Researcher: The target is the DUF3572 domain-containing protein from Pararhodobacter oceanensis.

Target sequence: MSPISMSRAAAEEFAALVLSWLTEDHARIGGFLAWSGLAPEELRAGLAEGTLLPAVLDYLTLDEAMLLEACQDLDYPPETPMTARQSLPGGEIIHWT

Starting minibinder: NKEELKELLKKLYEKYKDFLKEIRKWIKKNPNRSKKLIAAVKIALKLIIYIDEVEEGEVDEEREEEIMEEMEELEEEFEEIVEEVEQ

Co-folded model of the target and the binder:
Amino acid sequence: MSPISMSRAAAEEFAALVLSWLTEDHARIGGFLAWSGLAPEELRAGLAEGTLLPAVLDYLTLDEAMLLEACQDLDYPPETPMTARQSLPGGEIIHWT
Amino acid sequence: NKEELKELLKKLYEKYKDFLKEIRKWIKKNPNRSKKLIAAVKIALKLIIYIDEVEEGEVDEEREEEIMEEMEELEEEFEEIVEEVEQ
């Protein structure tokens, strides 16, 4: 059984939904932008290159309360962020245990 | 002027938030809409940055005009995204 497989397209879809969830609330998105430290030029490049989506999931997984809230609001199982992250660039580097 | 620019930026941001209510209903049925969501989110991120800049920064007249031009382009792009999703 492959319990964790999520297509890259599905992972990108979920990450986009999370990012949209962050942008609904100025405090939420402000926290992400502050955490990321991205300059305006870097933000534009990250959006164009698609590198922002993995960072969104990295940010969400730092705070369990926020992760649970986002998953509840978006109607996804709470394990979804970790599953999605593993399907995106850099997912093999993340070791939570 | 700065107050007019700020109001225009916030108005477009509110339109974006209303759009989110619609696209989330449809995204699971149409994977093309997830790409449109990403495009719209990119617009929203720029709006948020510009709103903060106008509210907190010392924005001179030249910078105000630059942001206004960009906002107009973002609005056109956003309207196209909405139309494509509603098809």
């Amino acid at each position: 059984m492959s319990p964790i497989s999520m297509s890259r397209a599905a992972a990108e879809e979920f990450a986009a939904l999370v990012l949209s969830w962050l942008t609904e609330d100025h405090a939420r998105i402000g926290g992400f932008l502050a955490w990321s430290g991205l300059a305006p030029e870097e933000l534009r490049a990250g959006l164009a290159e698609g590198t922002l989506l993995p960072a969104v999931l990295d940010y969400l997984t730092l705070d369990e309360a926020m992760l649970l809230e986002a998953c509840q609001d978006l109607d996804y199982p709470p394990e979804t962020p970790m599953t999605a992250r593993q399907s995106l660039p850099g997912g093999e580097i993340i070791h939570w245990t | 002027n700065k107050e007019e620019l700020k109001e225009l930026l916030k108005k477009l941001y509110e339109k974006y938030k209303d759009f989110l209510k619609e696209i989330r209903k449809w995204i699971k049925k149409n994977p093309n809409r997830s790409k449109k969501l990403i495009a719209a989110v990119k617009i929203a991120l720029k709006l948020i940055i510009y709103i903060d800049e106008v509210e907190e920064g010392e924005v001179d007249e030249e910078r105000e005009e630059e942001i206004m031009e960009e906002m107009e382009e973002l609005e056109e792009e956003f309207e196209e995204i909405v139309e494509e999703v509603e098809q």

Modeller: All structures and outcomes here are a structural model's predictions, plausible but unverified by measurement.

Researcher: What's the verdict on glutamine in place of the binder's Lys28?

Modeller: Unfavourable, with much weaker predicted binding. Lysine, in the first helix, rests against the target's Tyr76. Glutamine instead touches Leu17 and hydrogen-bonds to the Leu74 backbone, while the binder's Tyr16 loses the target's Thr23. Lysine's length or charge may matter here.

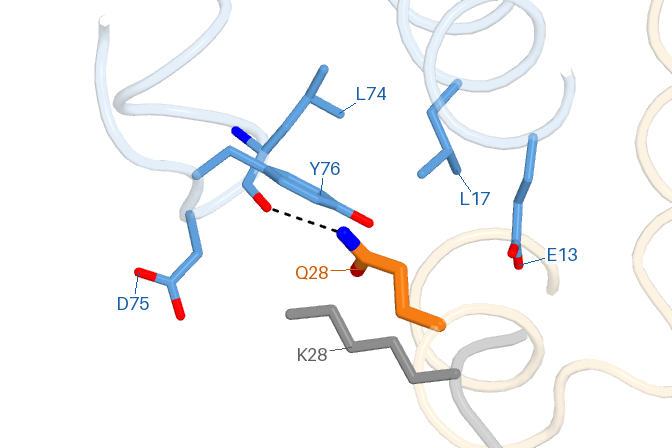
Glutamine (orange) replacing Lys28 (gray), with the target's Leu17, Leu74 and Tyr76 in blue. Dashes in these pictures mark polar contacts in a single prediction; the text goes by what most predictions agree on, which may be fewer bonds.

Researcher: Does the variant with glutamine in place of Arg24 and alanine in place of Ile49 outperform the running best?

Modeller: No, it's predicted to underperform badly. Glutamine hydrogen-bonds to the target's Ser20 and Glu24, but lacks arginine's salt bridge to Glu24 and its contact with Leu74. Alanine, in the second helix, gives up isoleucine's contact with the target's Leu43. Either loss could be responsible.

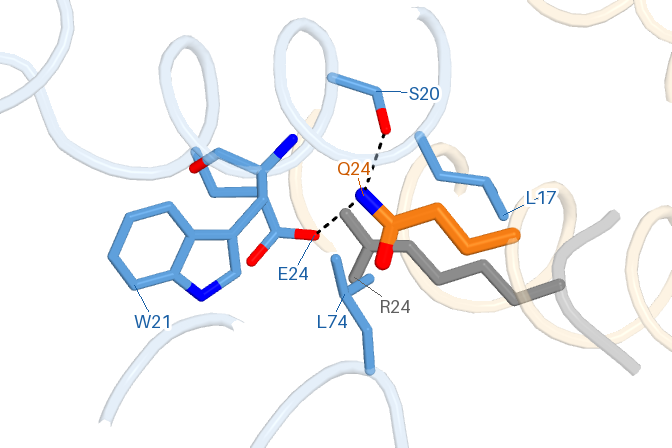
Glutamine replacing Arg24, near the target's Leu17, Ser20, Glu24 and Leu74.

Researcher: Would isoleucine in place of Val41 give the target a stronger partner?

Modeller: No, a much weaker one in the model. The larger side chain adds the target's Ala16 and Leu47 to valine's contacts with Leu19 and Ser20. However, the binder's Tyr16 and Arg24 lose hydrogen bonds, so this design may not accommodate the extra bulk.

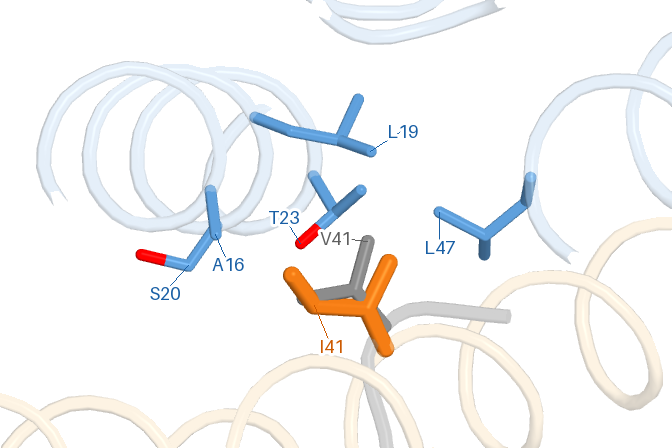
Isoleucine replacing Val41, among the target's Ala16, Leu19, Ser20 and Leu47.

Researcher: What's the verdict on phenylalanine in place of Leu12?

Modeller: Favourable: predicted binding improves, making this the running best. Neither side chain steadily touches the target, so the effect is presumably indirect. Elsewhere, new hydrogen bonds reach the target's Glu13 and Arg44, while the binder's Ile48 and Ile49 lose contacts.

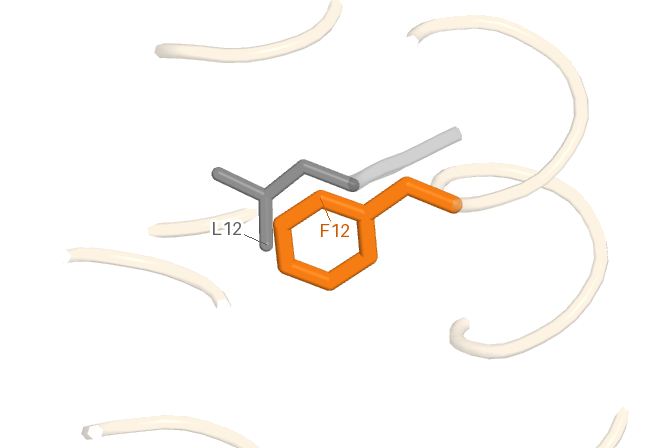
Phenylalanine replacing Leu12, with no target residue close enough to draw.

Researcher: Does arginine in place of Asp52 outperform the running best?

Modeller: No, it's expected to bind more weakly. Aspartate hydrogen-bonds to the target's His26, whereas arginine only brushes Gly30 and Leu33. A short hydrogen-bond acceptor seems to suit that histidine better than a long, positive side chain.

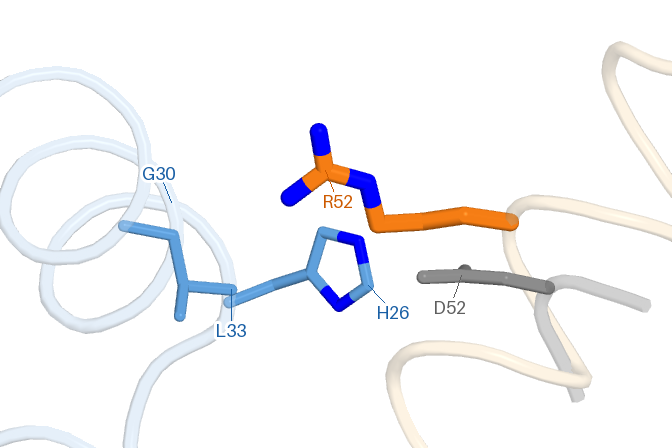
Arginine replacing Asp52, near the target's His26, Gly30 and Leu33.

Researcher: Would histidine in place of Tyr16, with leucine in place of Ile27, make a stronger partner?

Modeller: No, a far weaker one, by prediction. Tyrosine lies against the target's Thr23 and hydrogen-bonds to it, while the shorter histidine makes no lasting contact. Leucine meets the target's Glu13 just as isoleucine does. That points toward the lost tyrosine, though the mutations aren't separated.

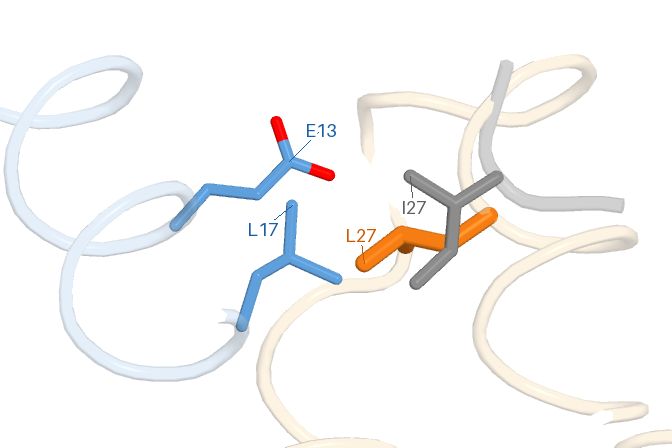
Leucine replacing Ile27, beside the target's Glu13 and Leu17.

Researcher: What's the verdict on arginine in place of Ala39?

Modeller: Unfavourable, with weaker computed binding. Neither residue has a steady target contact. The hydrogen bonds to the target's Glu13 and Arg44 disappear, but the contacts don't show why.

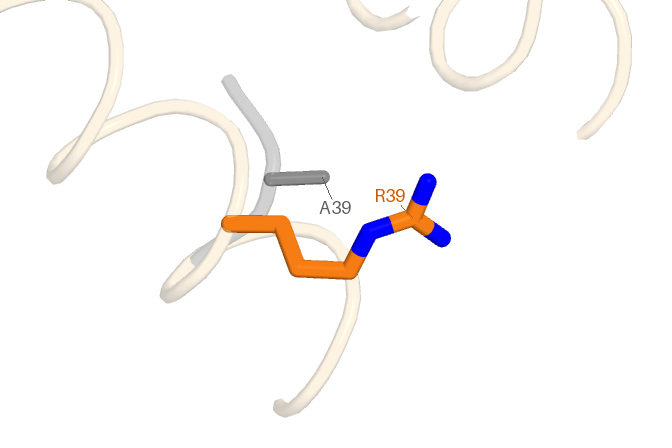
Arginine replacing Ala39, with no target residue within drawing range.

Researcher: Does phenylalanine in place of Lys28 outperform the running best?

Modeller: No, the model has it far behind. In the running best, lysine hydrogen-bonds to the target's Leu74 backbone and forms a salt bridge with Asp75. Phenylalanine can do neither and merely grazes Glu13. Together with the glutamine result, this suggests a preference for a long, positive side chain.

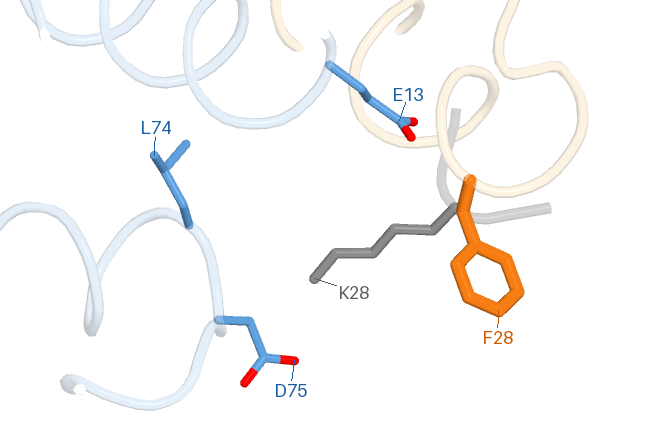
Phenylalanine replacing Lys28, with the target's Glu13, Leu74 and Asp75.

Researcher: Would glutamine in place of Ile27 give the target a stronger partner?

Modeller: No, predicted binding is much weaker. Isoleucine sits against the target's Glu13, while glutamine only skims Glu13 and Leu17. A polar side chain may be a poor fit at this spot in the first helix.

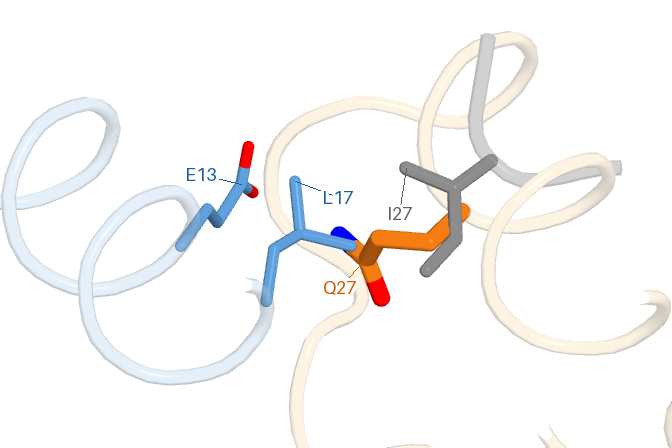
Glutamine replacing Ile27, near the target's Glu13 and Leu17.

Researcher: What's the verdict on tyrosine in place of Leu20?

Modeller: Strongly unfavourable in the model. Leucine nestles against the target's Ser20 and Glu24. With tyrosine there's no reliable bound arrangement to read contacts from, so crowding by the ring is only a guess.

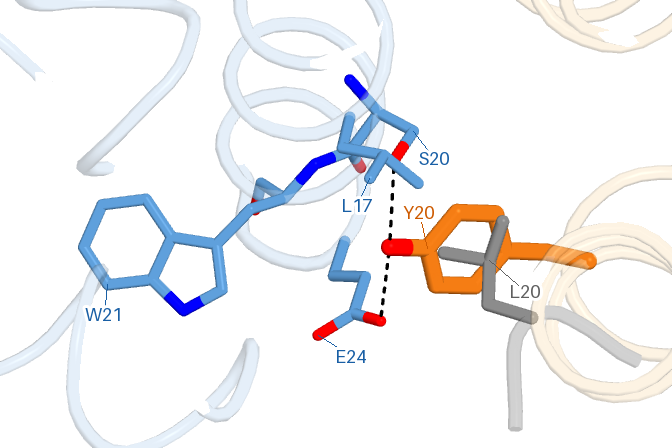
Tyrosine replacing Leu20, with the target's Leu17, Ser20, Trp21 and Glu24.

Researcher: Does glutamate in place of Lys46 outperform the running best?

Modeller: Yes, it's predicted to bind better, and it's carried forward. Lysine puts a positive charge beside the target's Arg44. Glutamate keeps that contact and turns the likely repulsion into a salt bridge, apparently outweighing losses such as the binder's Lys28 pairing with the target's Asp75.

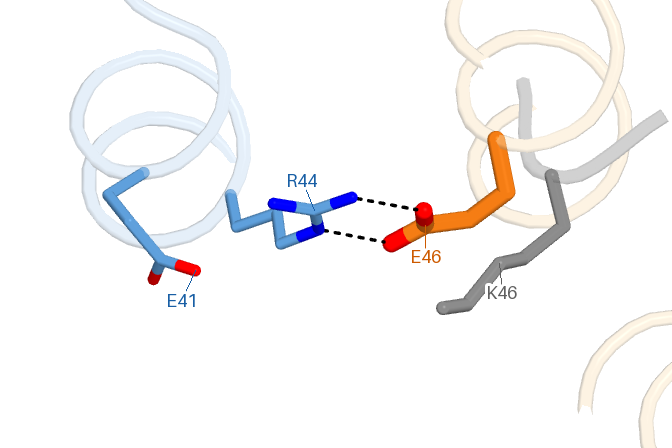
Glutamate replacing Lys46, near the target's Glu41 and Arg44.

Researcher: Would methionine in place of Ala44 make a stronger partner?

Modeller: No, a weaker one is expected. Alanine fits against the target's Thr23. Methionine hardly touches it, and the binder's Tyr16 loses its hold on that threonine too. There's probably little room here.

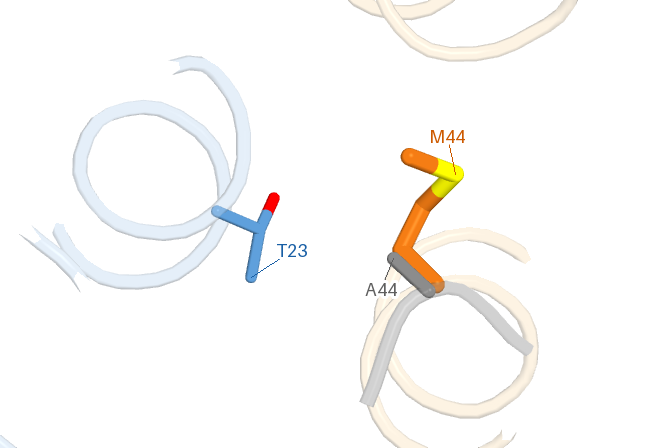
Methionine replacing Ala44, beside the target's Thr23.

Researcher: What's the verdict on glutamate in place of Lys10?

Modeller: Neutral. Predicted binding is about the same, and the running best stays. Neither residue steadily contacts the target, which probably explains why the charge reversal matters so little.

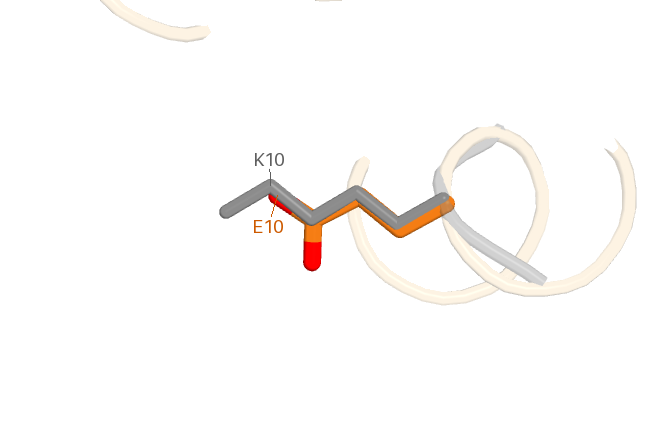
Glutamate replacing Lys10, with no target residue near enough to show.

Researcher: Does the variant with valine in place of Ile27 and isoleucine in place of Val41 outperform the running best?

Modeller: Yes, it outperforms in the model and becomes the running best. Valine withdraws from the target's Leu17 and only brushes Glu13, while the binder's Lys28 picks up Leu17. Ile41 again adds the target's Ala16 and Leu47 to Leu19 and Ser20. Since Ile41 alone fares badly in the starting design, trimming position 27 may let it settle, but Phe12 and Glu46 are now present too, so the credit can't be assigned.

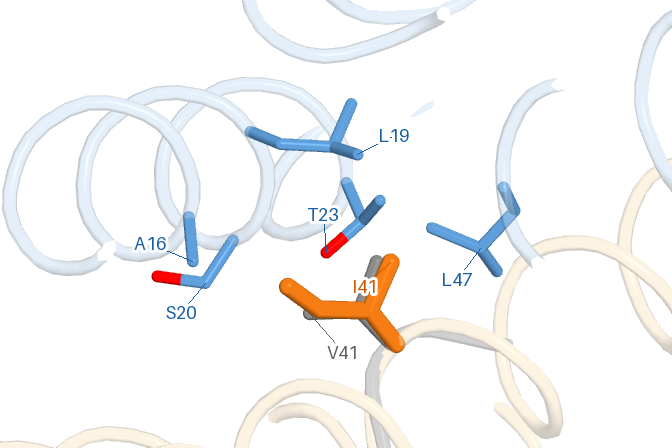
Isoleucine replacing Val41, surrounded by the target's Ala16, Leu19, Ser20 and Leu47.

Researcher: Would threonine in place of Glu46 give the target a stronger partner?

Modeller: No, a weaker one, by prediction. Short, neutral threonine scarcely reaches the target's Arg44, and the salt bridge goes. That suggests glutamate contributes attraction, beyond relieving lysine's repulsion.

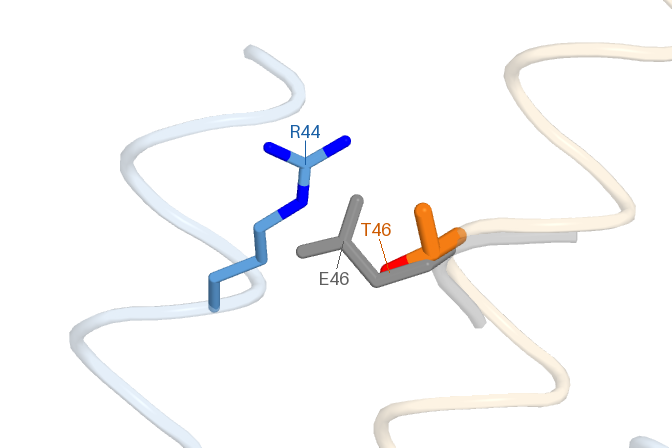
Threonine replacing Glu46, near the target's Arg44.

Researcher: What's the verdict on tyrosine in place of Leu20 with glutamine in place of Glu46?

Modeller: Unfavourable, with far weaker predicted binding. Tyrosine here keeps leucine's contacts with the target's Ser20 and Glu24, but glutamine gives up the salt bridge to Arg44. The binder's Tyr13 also leaves the target's His26. Earlier results at both positions suggest either mutation could hurt.

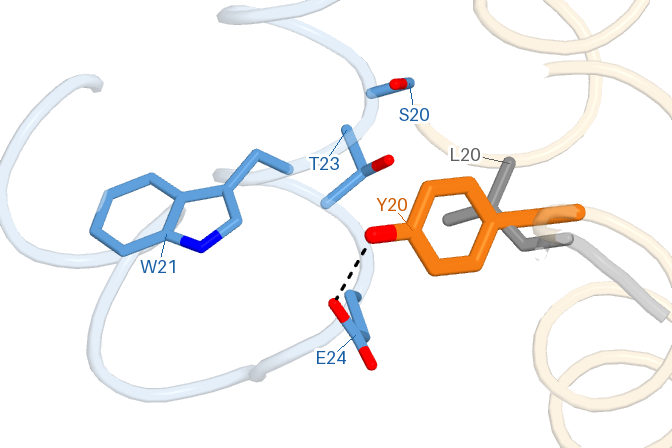
Tyrosine replacing Leu20, beside the target's Ser20, Trp21, Thr23 and Glu24.

Researcher: Does valine in place of Leu37, with tyrosine in place of Leu45, outperform the running best?

Modeller: No, it's computed to fall well short. Valine keeps the target's Ala16 but loses Leu17. Tyrosine keeps the target's Leu43 but trades Thr23 and Ile29 for Pro40 and Arg44. Both disturb hydrophobic packing along the second helix, and either could account for the drop.

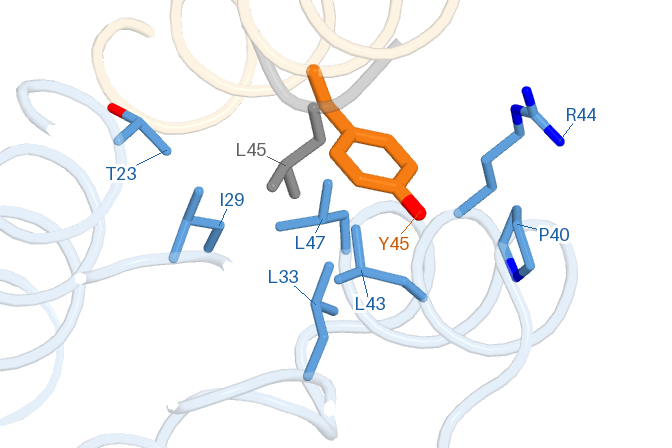
Tyrosine replacing Leu45, among the target's Thr23, Ile29, Pro40, Leu43 and Arg44.

Researcher: Would valine in place of Lys21 make a stronger partner?

Modeller: No, a roughly equivalent one in the model, so it isn't kept. Lysine only grazes the target's Glu24 and valine has no steady contact, so there seems little to lose.

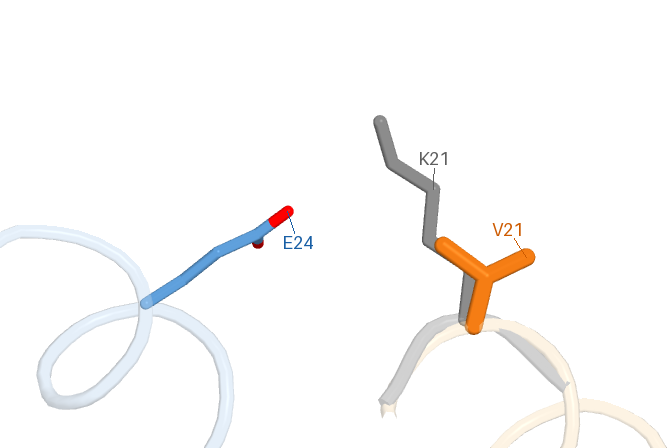
Valine replacing Lys21, near the target's Glu24.

Researcher: What's the verdict on serine in place of both Leu20 and Leu45?

Modeller: Unfavourable, with weaker predicted binding. Serine at position 20 hydrogen-bonds to the target's Ser20 and Glu24, where leucine simply packs. Serine at 45 loses the target's Ile29 and has only glancing contact with Thr23, Leu43 and Leu47. The new bonds apparently don't repay the lost hydrophobic packing, though each mutation's share is unknown.

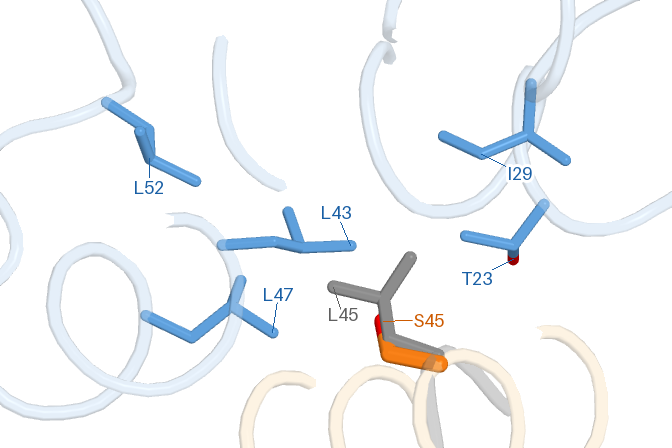
Serine replacing Leu45, near the target's Thr23, Ile29, Leu43 and Leu47.

Researcher: Which design is best overall?

Modeller: The candidate carrying Phe12, Val27, Ile41 and Glu46. It's predicted to bind far better than the starting design, and its interface is modelled with confidence.

Its sequence is: NKEELKELLKKFYEKYKDFLKEIRKWVKKNPNRSKKLIAAIKIALELIIYIDEVEEGEVDEEREEEIMEEMEELEEEFEEIVEEVEQ

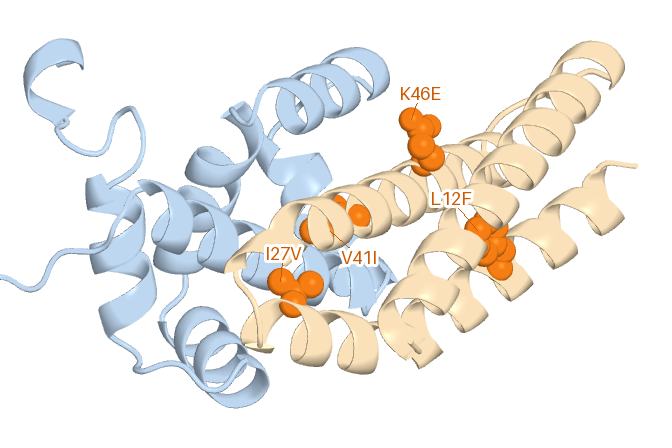
The final complex, with the target pale blue, the binder pale orange and side chains that differ from the start as orange spheres.

Researcher: What does this target want from a binder?

Modeller: The predictions favour a hydrophobic second helix with matching polar groups at its edge. The binder's Leu37, Ile41 and Leu45 cover the target's Ala16, Leu17, Leu19, Ile29, Leu43 and Leu47, although Ile41 is favoured only alongside the other retained mutations. Position 44 prefers small alanine against the target's Thr23. Glutamate at 46 suits the target's Arg44, and aspartate at 52 suits its His26.

On the first helix, they favour keeping Tyr13 and Tyr16 hydrogen-bonded around the target's Thr23, and leucine at 20 against its Ser20 and Glu24. Long, positive side chains appear to suit positions 24 and 28, with arginine pairing with the target's Glu24 and lysine reaching the Leu74 backbone. Position 27 seems best small and nonpolar, and phenylalanine at 12 helps without steady contact.

They argue against tyrosine at 20, methionine at 44, glutamine at 27, arginine at 39 or 52, and a positive charge facing the target's Arg44. Extra contacts at one position are no guarantee of better predicted binding if the rest of the interface loosens.